# Mutating a minibinder against a TolB amino-terminal domain-containing protein

The target is a TolB amino-terminal domain-containing protein from Gammaproteobacteria.

Target sequence: MKKQNFQTPISPAESQAACKAILASDKFVHAPRMCRLLHFLVESAICGNSRNTSEYAIGIEVFDRNVATYSTTEDPAVRVQVGRLREKLKDYYAAVPSEIEISIPLGSYMPIFKRSSDANIYPGHTLLFRPIRAISECSKGQCFALGLHEELLHQLFLAFNSITLIQHSEDDFKVRHSNESKKTFNAAAKHLFEGFVRIDSQRVRTSVHLLDLEHNQIRWSKQFDRNNCYDISLQEELAFSICQELKLFMLENELNYFDSESPQSEQPQQENRITHIGQGRRLTSQ

Starting binder: SSDIDYLIRPRRDPDDPNKVIVSLYEVDNGKGTVRLLASKTVPREEGFIAFSELLYAYLRRRRRRR

Co-folded model of the target and the binder:
């Protein structure tokens, strides 16, 4: 089993490239002291020189403190500036998708390097999500589709690394898809999730599809029938059921839209929620 | 040119396991670019609310163009 600790070792060249990208960024290019500090720490880590990551060494080498007079007990400059560097790095990675992330753990001046889940922002790792559409002519069906869309978006937000919301009018839907060969970012996206709601006097039928865009075919499809009761609880239960079944399909087929860095990566032990929502099938007959 | 989509990226705050960083990106399919629109760090339980506020603020601004 190759699951545990499968991060490819990060080479010195990768670490240096990540550092160079940060130093050239708008947040850092005008902060020469932060650049000098970051560069010094990264080079020290790459070279394996742990002596250079002591508070004293940093004060001497980066902040030009005098060897004869410098006391880390009395001069907090290194601690203050490393704290600021931690915040700048956090702000940088919030704004810039990156494959390699550099951080400085609290209580240490030794940077660490990680492969980031930001690789999941690249087109092949985002799920395209189309608004849930009502097929029914009545306004009740349209309102239900909107509510279901919001609940499903919430569930997908909790479960997936990244989601691309498709923004277009109904008139643009077919034209955009027919011209997909010109899209650069979304052309590499592999899956599109869509759903439709149809209602009659007796029930609400929701059909969902996962489209394989590389092979132009439906890869997964499911239908959900419920009694016609139009309440928020039904929308919540249905969105949860759809999301859970989609997750199961993707995991069983090794479609990697999830990682340990997502808000929900360590939590899918909600056995009772799934069981009780699955018991929503105990709704009256169709 | 008017081929704009939105990308959502939630992730854990590396400095605080009780917080989440929520980022909203503009995807310009015509130019092939991805650009950060907004980012917030909030308690984990507030992540979706923060995302919804970011998204609807941008959707509202786009609808107000003159």
């Amino acid at each position: 089993m190759k699951k545990q600790n499968f991060q490819t070792p990060i080479s010195p060249a990768e670490s240096q490239a990540a550092c160079k990208a940060i130093l050239a960024s708008d947040k850092f290019v005008h902060a020469p002291r932060m650049c000098r500090l970051l560069h010094f720490l990264v080079e020290s880590a790459i070279c394996g020189n742990s002596r250079n990551t002591s508070e004293y060494a940093i004060g001497i080498e980066v902040f030009d403190r005098n060897v004869a007079t410098y006391s880390t007990t009395e001069d907090p400059a290194v601690r203050v500036q490393v704290g600021r560097l931690r915040e700048k790095l956090k702000d940088y990675y919030a704004a810039v998708p990156s494959e390699i992330e550099i951080s400085i753990p609290l209580g240490s001046y030794m940077p660490i390097f990680k492969r980031s889940s930001d690789a999941n922002i690249y087109p092949g790792h985002t799920l395209l999500f189309r608004p849930i559409r009502a097929i029914s002519e009545c306004s009740k069906g349209q309102c239900f589709a909107l509510g279901l869309h919001e609940e499903l978006l919430h569930q997908l937000f909790l479960a997936f690394n990244s989601i691309t919301l498709i923004q277009h009018s109904e008139d643009d839907f077919k034209v955009r898809h027919s011209n997909e060969s010109k899209k650069t970012f979304n052309a590499a996206a592999k899956h599109l999730f869509e759903g439709f709601v149809r209602i009659d006097s007796q029930r609400v039928r929701t059909s969902v599809h996962l489209l394989d865009l590389e092979h132009n075919q439906i890869r997964w499809s499911k239908q959900f029938d419920r009694n016609n009761c139009y309440d928020i609880s039904l929308q919540e239960e249905l969105a949860f059921s759809i999301c859970q079944e989609l997750k199961l399909f993707m995991l069983e087929n090794e479609l990697n839209y999830f990682d340990s860095e997502s808000p929900q990566s360590e939590q899918p032990q909600q056995e009772n929620r799934i069981t009780h929502i699955g018991q929503g099938r105990r709704l009256t007959s169709q | 040119s008017s081929d704009i989509d939105y990308l959502i990226r939630p992730r854990r705050d590396p400095d605080d396991p009780n917080k989440v960083i929520v980022s909203l990106y503009e995807v310009d399919n015509g130019k092939g670019t991805v650009r950060l629109l907004a980012s917030k760090t909030v308690p984990r339980e507030e992540g979706f609310i923060a995302f919804s506020e970011l998204l609807y603020a941008y959707l509202r601004r786009r609808r107000r163009r003159r």

Every structure and binding outcome here is a computer prediction, not a measurement.

## The first strand

What does I8V do in the binder's first strand?

Prediction: The modelled interaction gets much stronger. Isoleucine rests against target F157 and L165, its backbone hydrogen-bonded to I163. Valine keeps F157 and the backbone bond, but packs against I163 instead of L165. The binder shifts, bringing its F51 onto L165 and its L36 onto target P97. The smaller, still strand-friendly side chain may let it settle more closely. This candidate becomes the parent sequence.

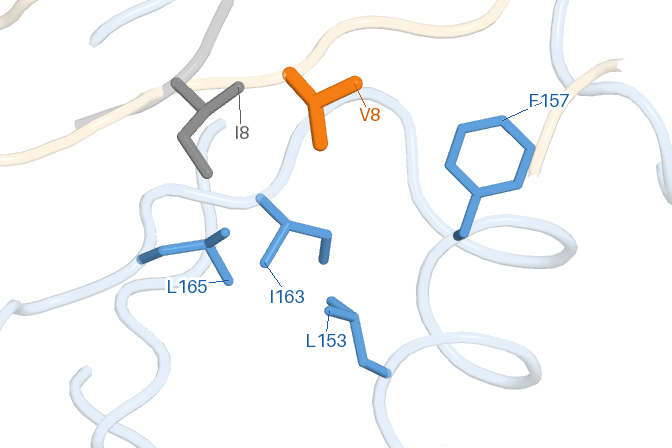
I8V beside target F157, I163 and L165, with the old side chain gray, the new one orange and target residues blue. Throughout, dashed lines are the polar contacts of just the one model drawn; the text counts only contacts that most of the models share.

Next door on that strand, how does L7F fare?

Prediction: It is expected to hurt badly. Leucine fits against target T126 and F185, whereas with phenylalanine no reliable binding arrangement emerges. A rigid aromatic ring may be too bulky here. L7 stays.

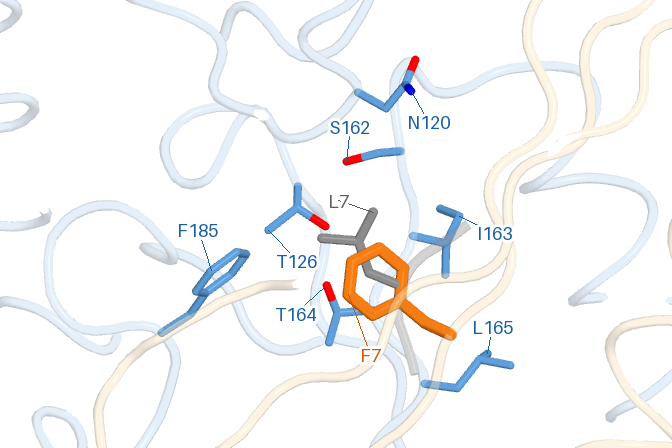
L7F laid onto the parent's pose, near target T126 and F185.

## The periphery

What about R62E, near the end of the binder's helix?

Prediction: The modelled interaction gets far weaker. Arginine only grazes target Q167, and glutamate finds no lasting partner. The binder moves, losing contacts from its R12, Y25 and N29 to target E261, I121 and T184, respectively. Charge reversal could be involved, but the faint original contact doesn't explain so large a drop. R62 stays.

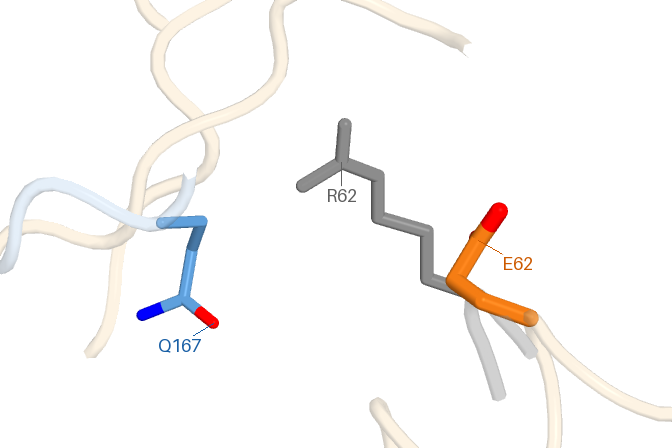
R62E near target Q167.

How does R12I play out at the end of the first strand?

Prediction: This mutation is predicted to be very harmful. Binder R12 makes a backbone hydrogen bond with target E261, and the isoleucine candidate has no dependable placement. Isoleucine has the same backbone groups, so the cause may be a hydrophobic side chain suiting this acidic loop poorly. R12 is retained.

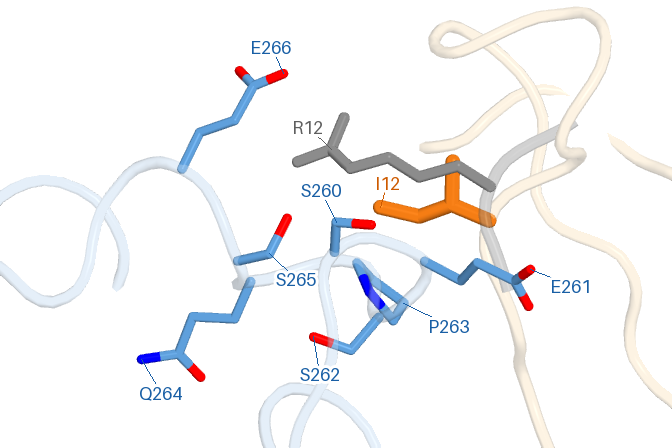
R12I laid onto the parent's pose, beside target E261 and its neighbors.

What happens with N29R, in a binder loop?

Prediction: Modelled binding weakens sharply. Asparagine nestles against target K183 and T184 and hydrogen-bonds to the backbone of F185. With arginine, the complex becomes uncertain. A long, positive side chain may miss that short-range bond and repel K183. The parent keeps N29.

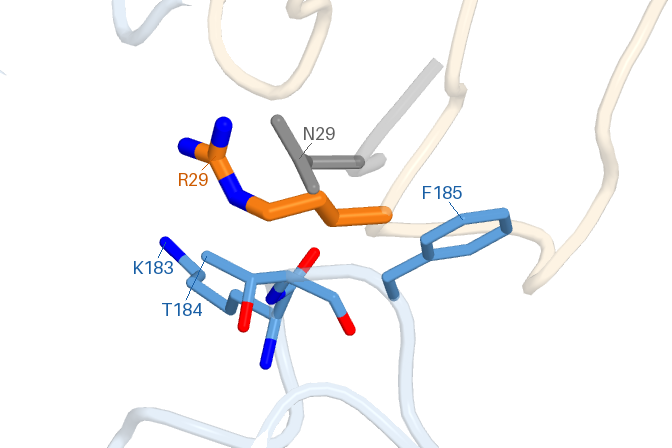
N29R laid onto the parent's pose, near target K183, T184 and F185.

## The helix

What does E45L do early in the binder's helix?

Prediction: It is expected to hurt a great deal. Glutamate has no consistent contact with the target, yet leucine leaves the binder without a convincing position. The contacts offer no explanation, and E45 stays.

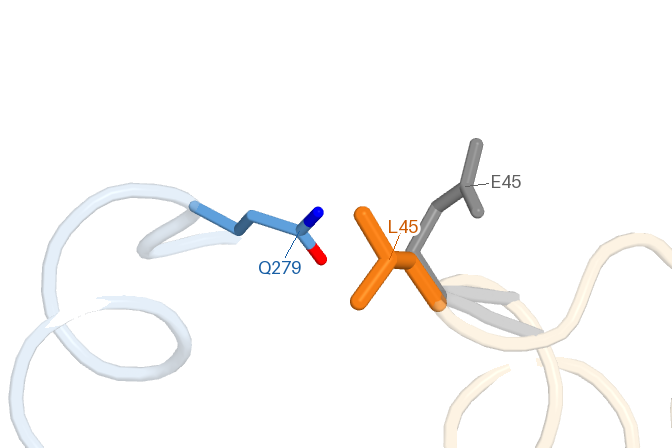
E45L laid onto the parent's pose, with target Q279.

And E53R, farther along the helix?

Prediction: The modelled interaction becomes much weaker. Binder E53 also lacks a regular target partner, and the arginine candidate cannot be placed reliably. Reversing the charge might disturb the binder itself, but the contacts don't reveal a cause. E53 remains.

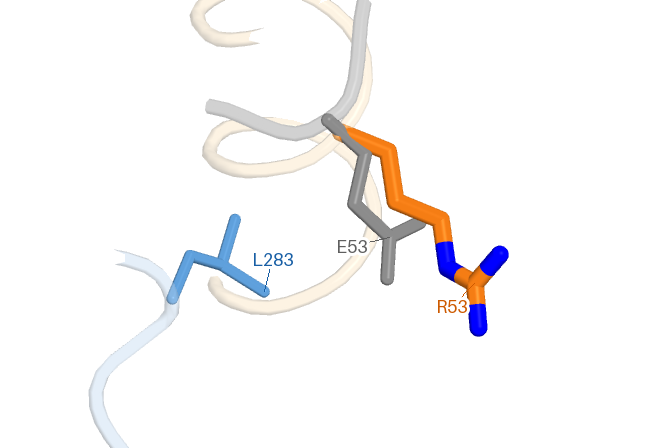
E53R laid onto the parent's pose, with target L283.

On the helix's target-facing side, how does F51L compare?

Prediction: It is predicted to be harmful. Both residues touch the hydrophobic patch formed by target L153, F157 and L165, but with leucine the binder shifts. Its I4 and Y6 gain backbone bonds to target S169 and Q167, while Y6 loses its bond to L165 and V8 leaves F157. The larger ring probably fills the patch better and steadies the strand pairing. F51 stays.

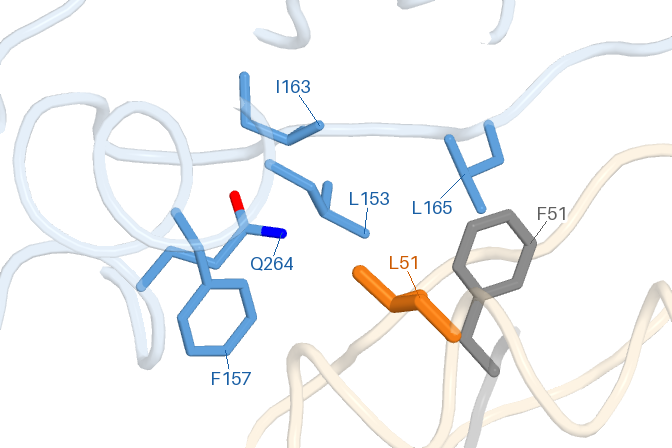
F51L near target L153, F157 and L165, with the old binder laid onto the new pose.

## Along the paired strands

What comes of D5Y, at the start of the binder's first strand?

Prediction: Expect a large loss of binding. Aspartate lies against target I166 and hydrogen-bonds to the backbone of Q167, while tyrosine yields no trustworthy complex. Its ring likely cannot reproduce the compact carboxylate's bond. D5 is kept.

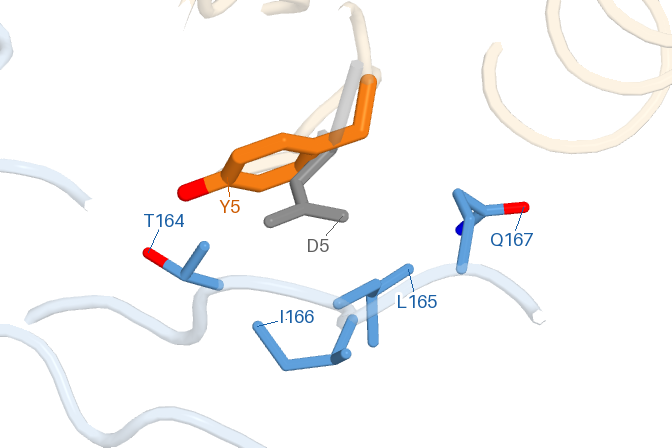
D5Y laid onto the parent's pose, near target I166 and Q167.

What does P10K change farther along that strand?

Prediction: The modelled interaction gets stronger. Proline packs against target F157 and P263. Lysine keeps F157, hydrogen-bonds to the backbones of F157 and L158, and pairs its own backbone with N161. Proline lacks a backbone NH, so replacing it may extend the strand pairing, while lysine's amine suits the free carbonyls at the target helix's end.

The binder also shifts. Its R11 gains a salt bridge to target E101, and its D13 and P14 reach K90 and S103, although its contacts with I121 and P97 and the backbone bond to E261 are lost. P10K joins I8V in the parent sequence.

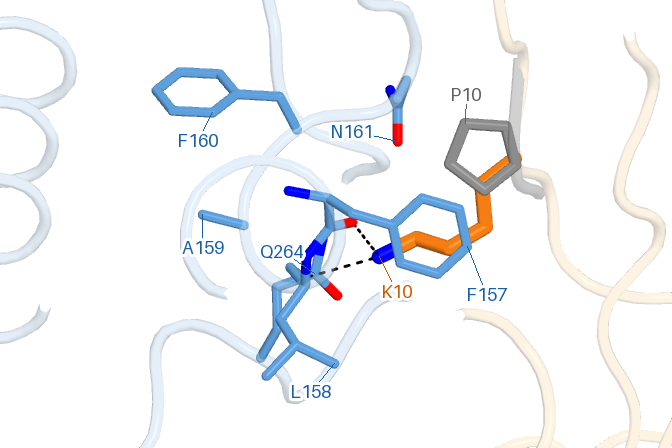
P10K near target F157, L158 and N161, with the old binder laid onto the new pose.

One position back, what is the effect of R9D?

Prediction: It is expected to hurt. Binder R9 lies against target Y122. Aspartate instead hydrogen-bonds to T164, with the binder in a different pose. Arginine's long, flat-tipped side chain plausibly suits the aromatic ring better than a short acid does. R9 stays.

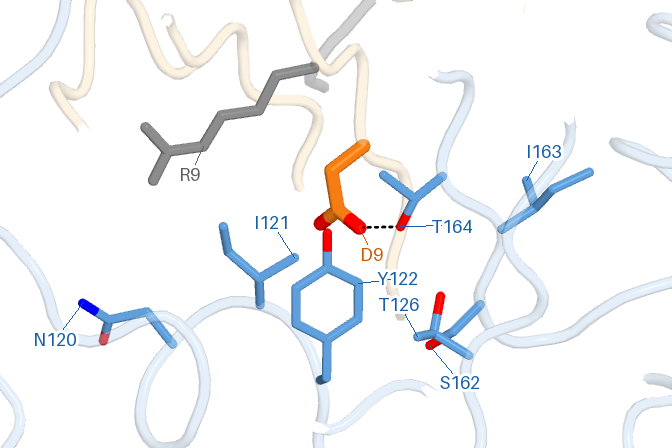
R9D near target Y122 and T164.

## Around target F185

How does V27I fare in the binder's second strand?

Prediction: It is predicted to be harmless, with no clear gain. Both branched side chains touch target F185, so there seems to be room for the extra carbon. Elsewhere, binder L7, V8 and R9 lose contacts with target T126, S162 and Y122, respectively. The parent keeps V27.

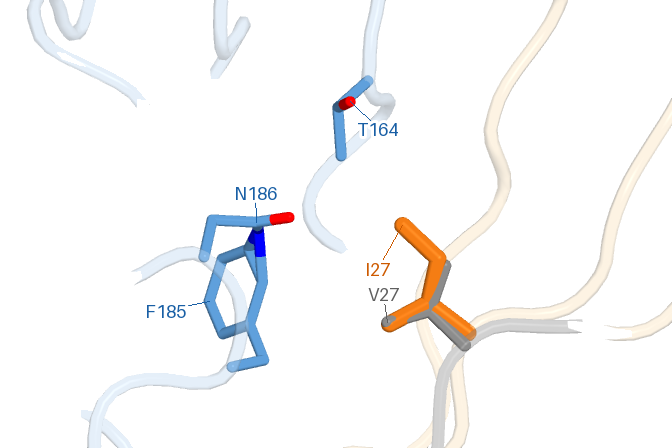
V27I beside target F185.

What about V34M, in the binder's third strand?

Prediction: The modelled interaction stays about the same. Methionine, like valine, packs against target Y122 and F185, although binder R9 and Y25 lose touch with Y122. These rings appear to accept either hydrophobic side chain. V34 is retained.

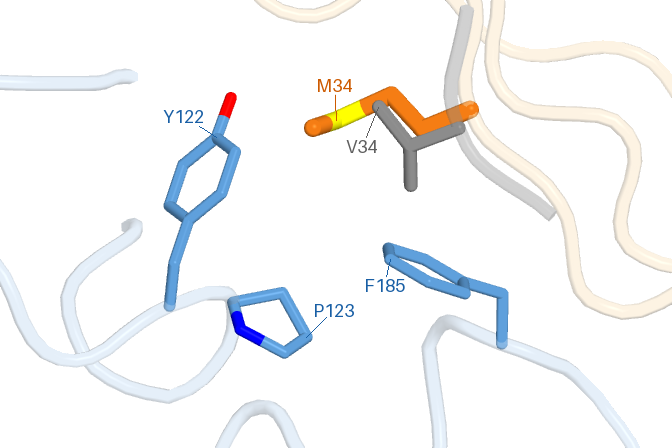
V34M near target Y122 and F185.

## Around target F157

What happens with V8W, in the binder's first strand?

Prediction: The modelled interaction gets weaker. Tryptophan preserves valine's contacts with target F157, S162 and I163, and adds L156, F160, N161 and L165. Binder R9 gains a bond to the backbone of target Y93, but R9 and Y25 lose Y122, and R12 loses E261. Since valine also outperforms isoleucine, extra bulk here may compromise the fit elsewhere. V8 stays.

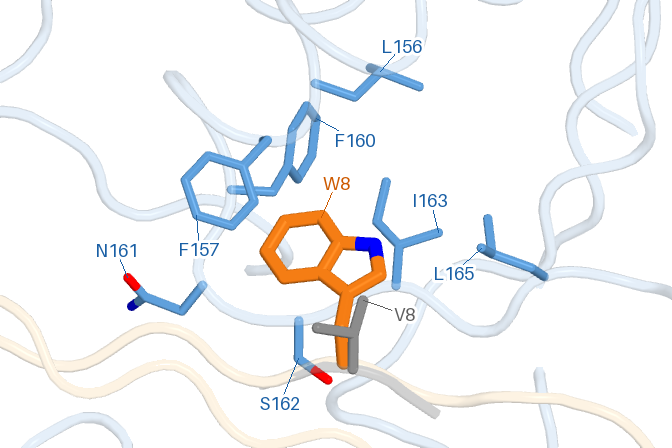
V8W among target L156, F157, F160, I163 and L165.

## What this target wants

The best candidate carries I8V and P10K. It is predicted to bind far better than the starting binder, with a confidently modelled interface.

Final binder: SSDIDYLVRKRRDPDDPNKVIVSLYEVDNGKGTVRLLASKTVPREEGFIAFSELLYAYLRRRRRRR

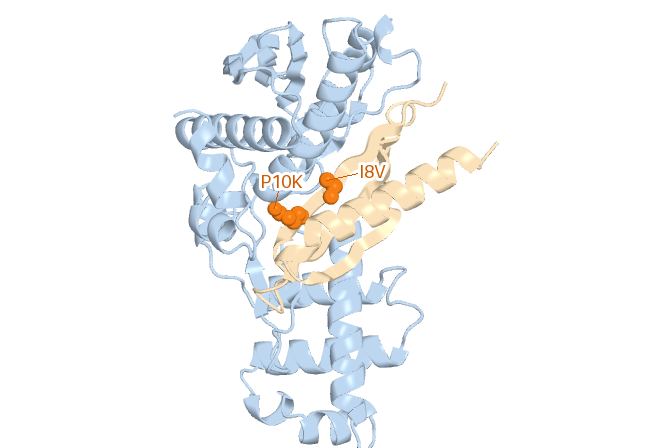
The final complex, with the target pale blue, the binder pale orange and the mutated side chains as orange spheres.

The predictions favor a binder strand that pairs with the target backbone at N161, I163 and L165. Along it, they prefer a short, polar D5, leucine at 7, a small valine at 8, arginine at 9 against target Y122, and lysine at 10 to bond with the backbones of target F157 and L158.

Beside the strand, binder F48 and F51 cover the hydrophobic patch around target L153 and F157, with an aromatic ring preferred over leucine at 51. Binder positions 27 and 34 meet target F185 and tolerate modestly larger hydrophobic residues without benefit. At the edges, the predictions favor binder R12 by target E261 and the compact N29 by K183.

The changes to avoid, as modelled, are aromatic bulk at binder positions 5, 7 and 8, proline at 10 and an acid at 9. Binder E45, E53 and R62 also deserve caution: they make little or no target contact, yet the mutation tried at each is expected to hurt badly.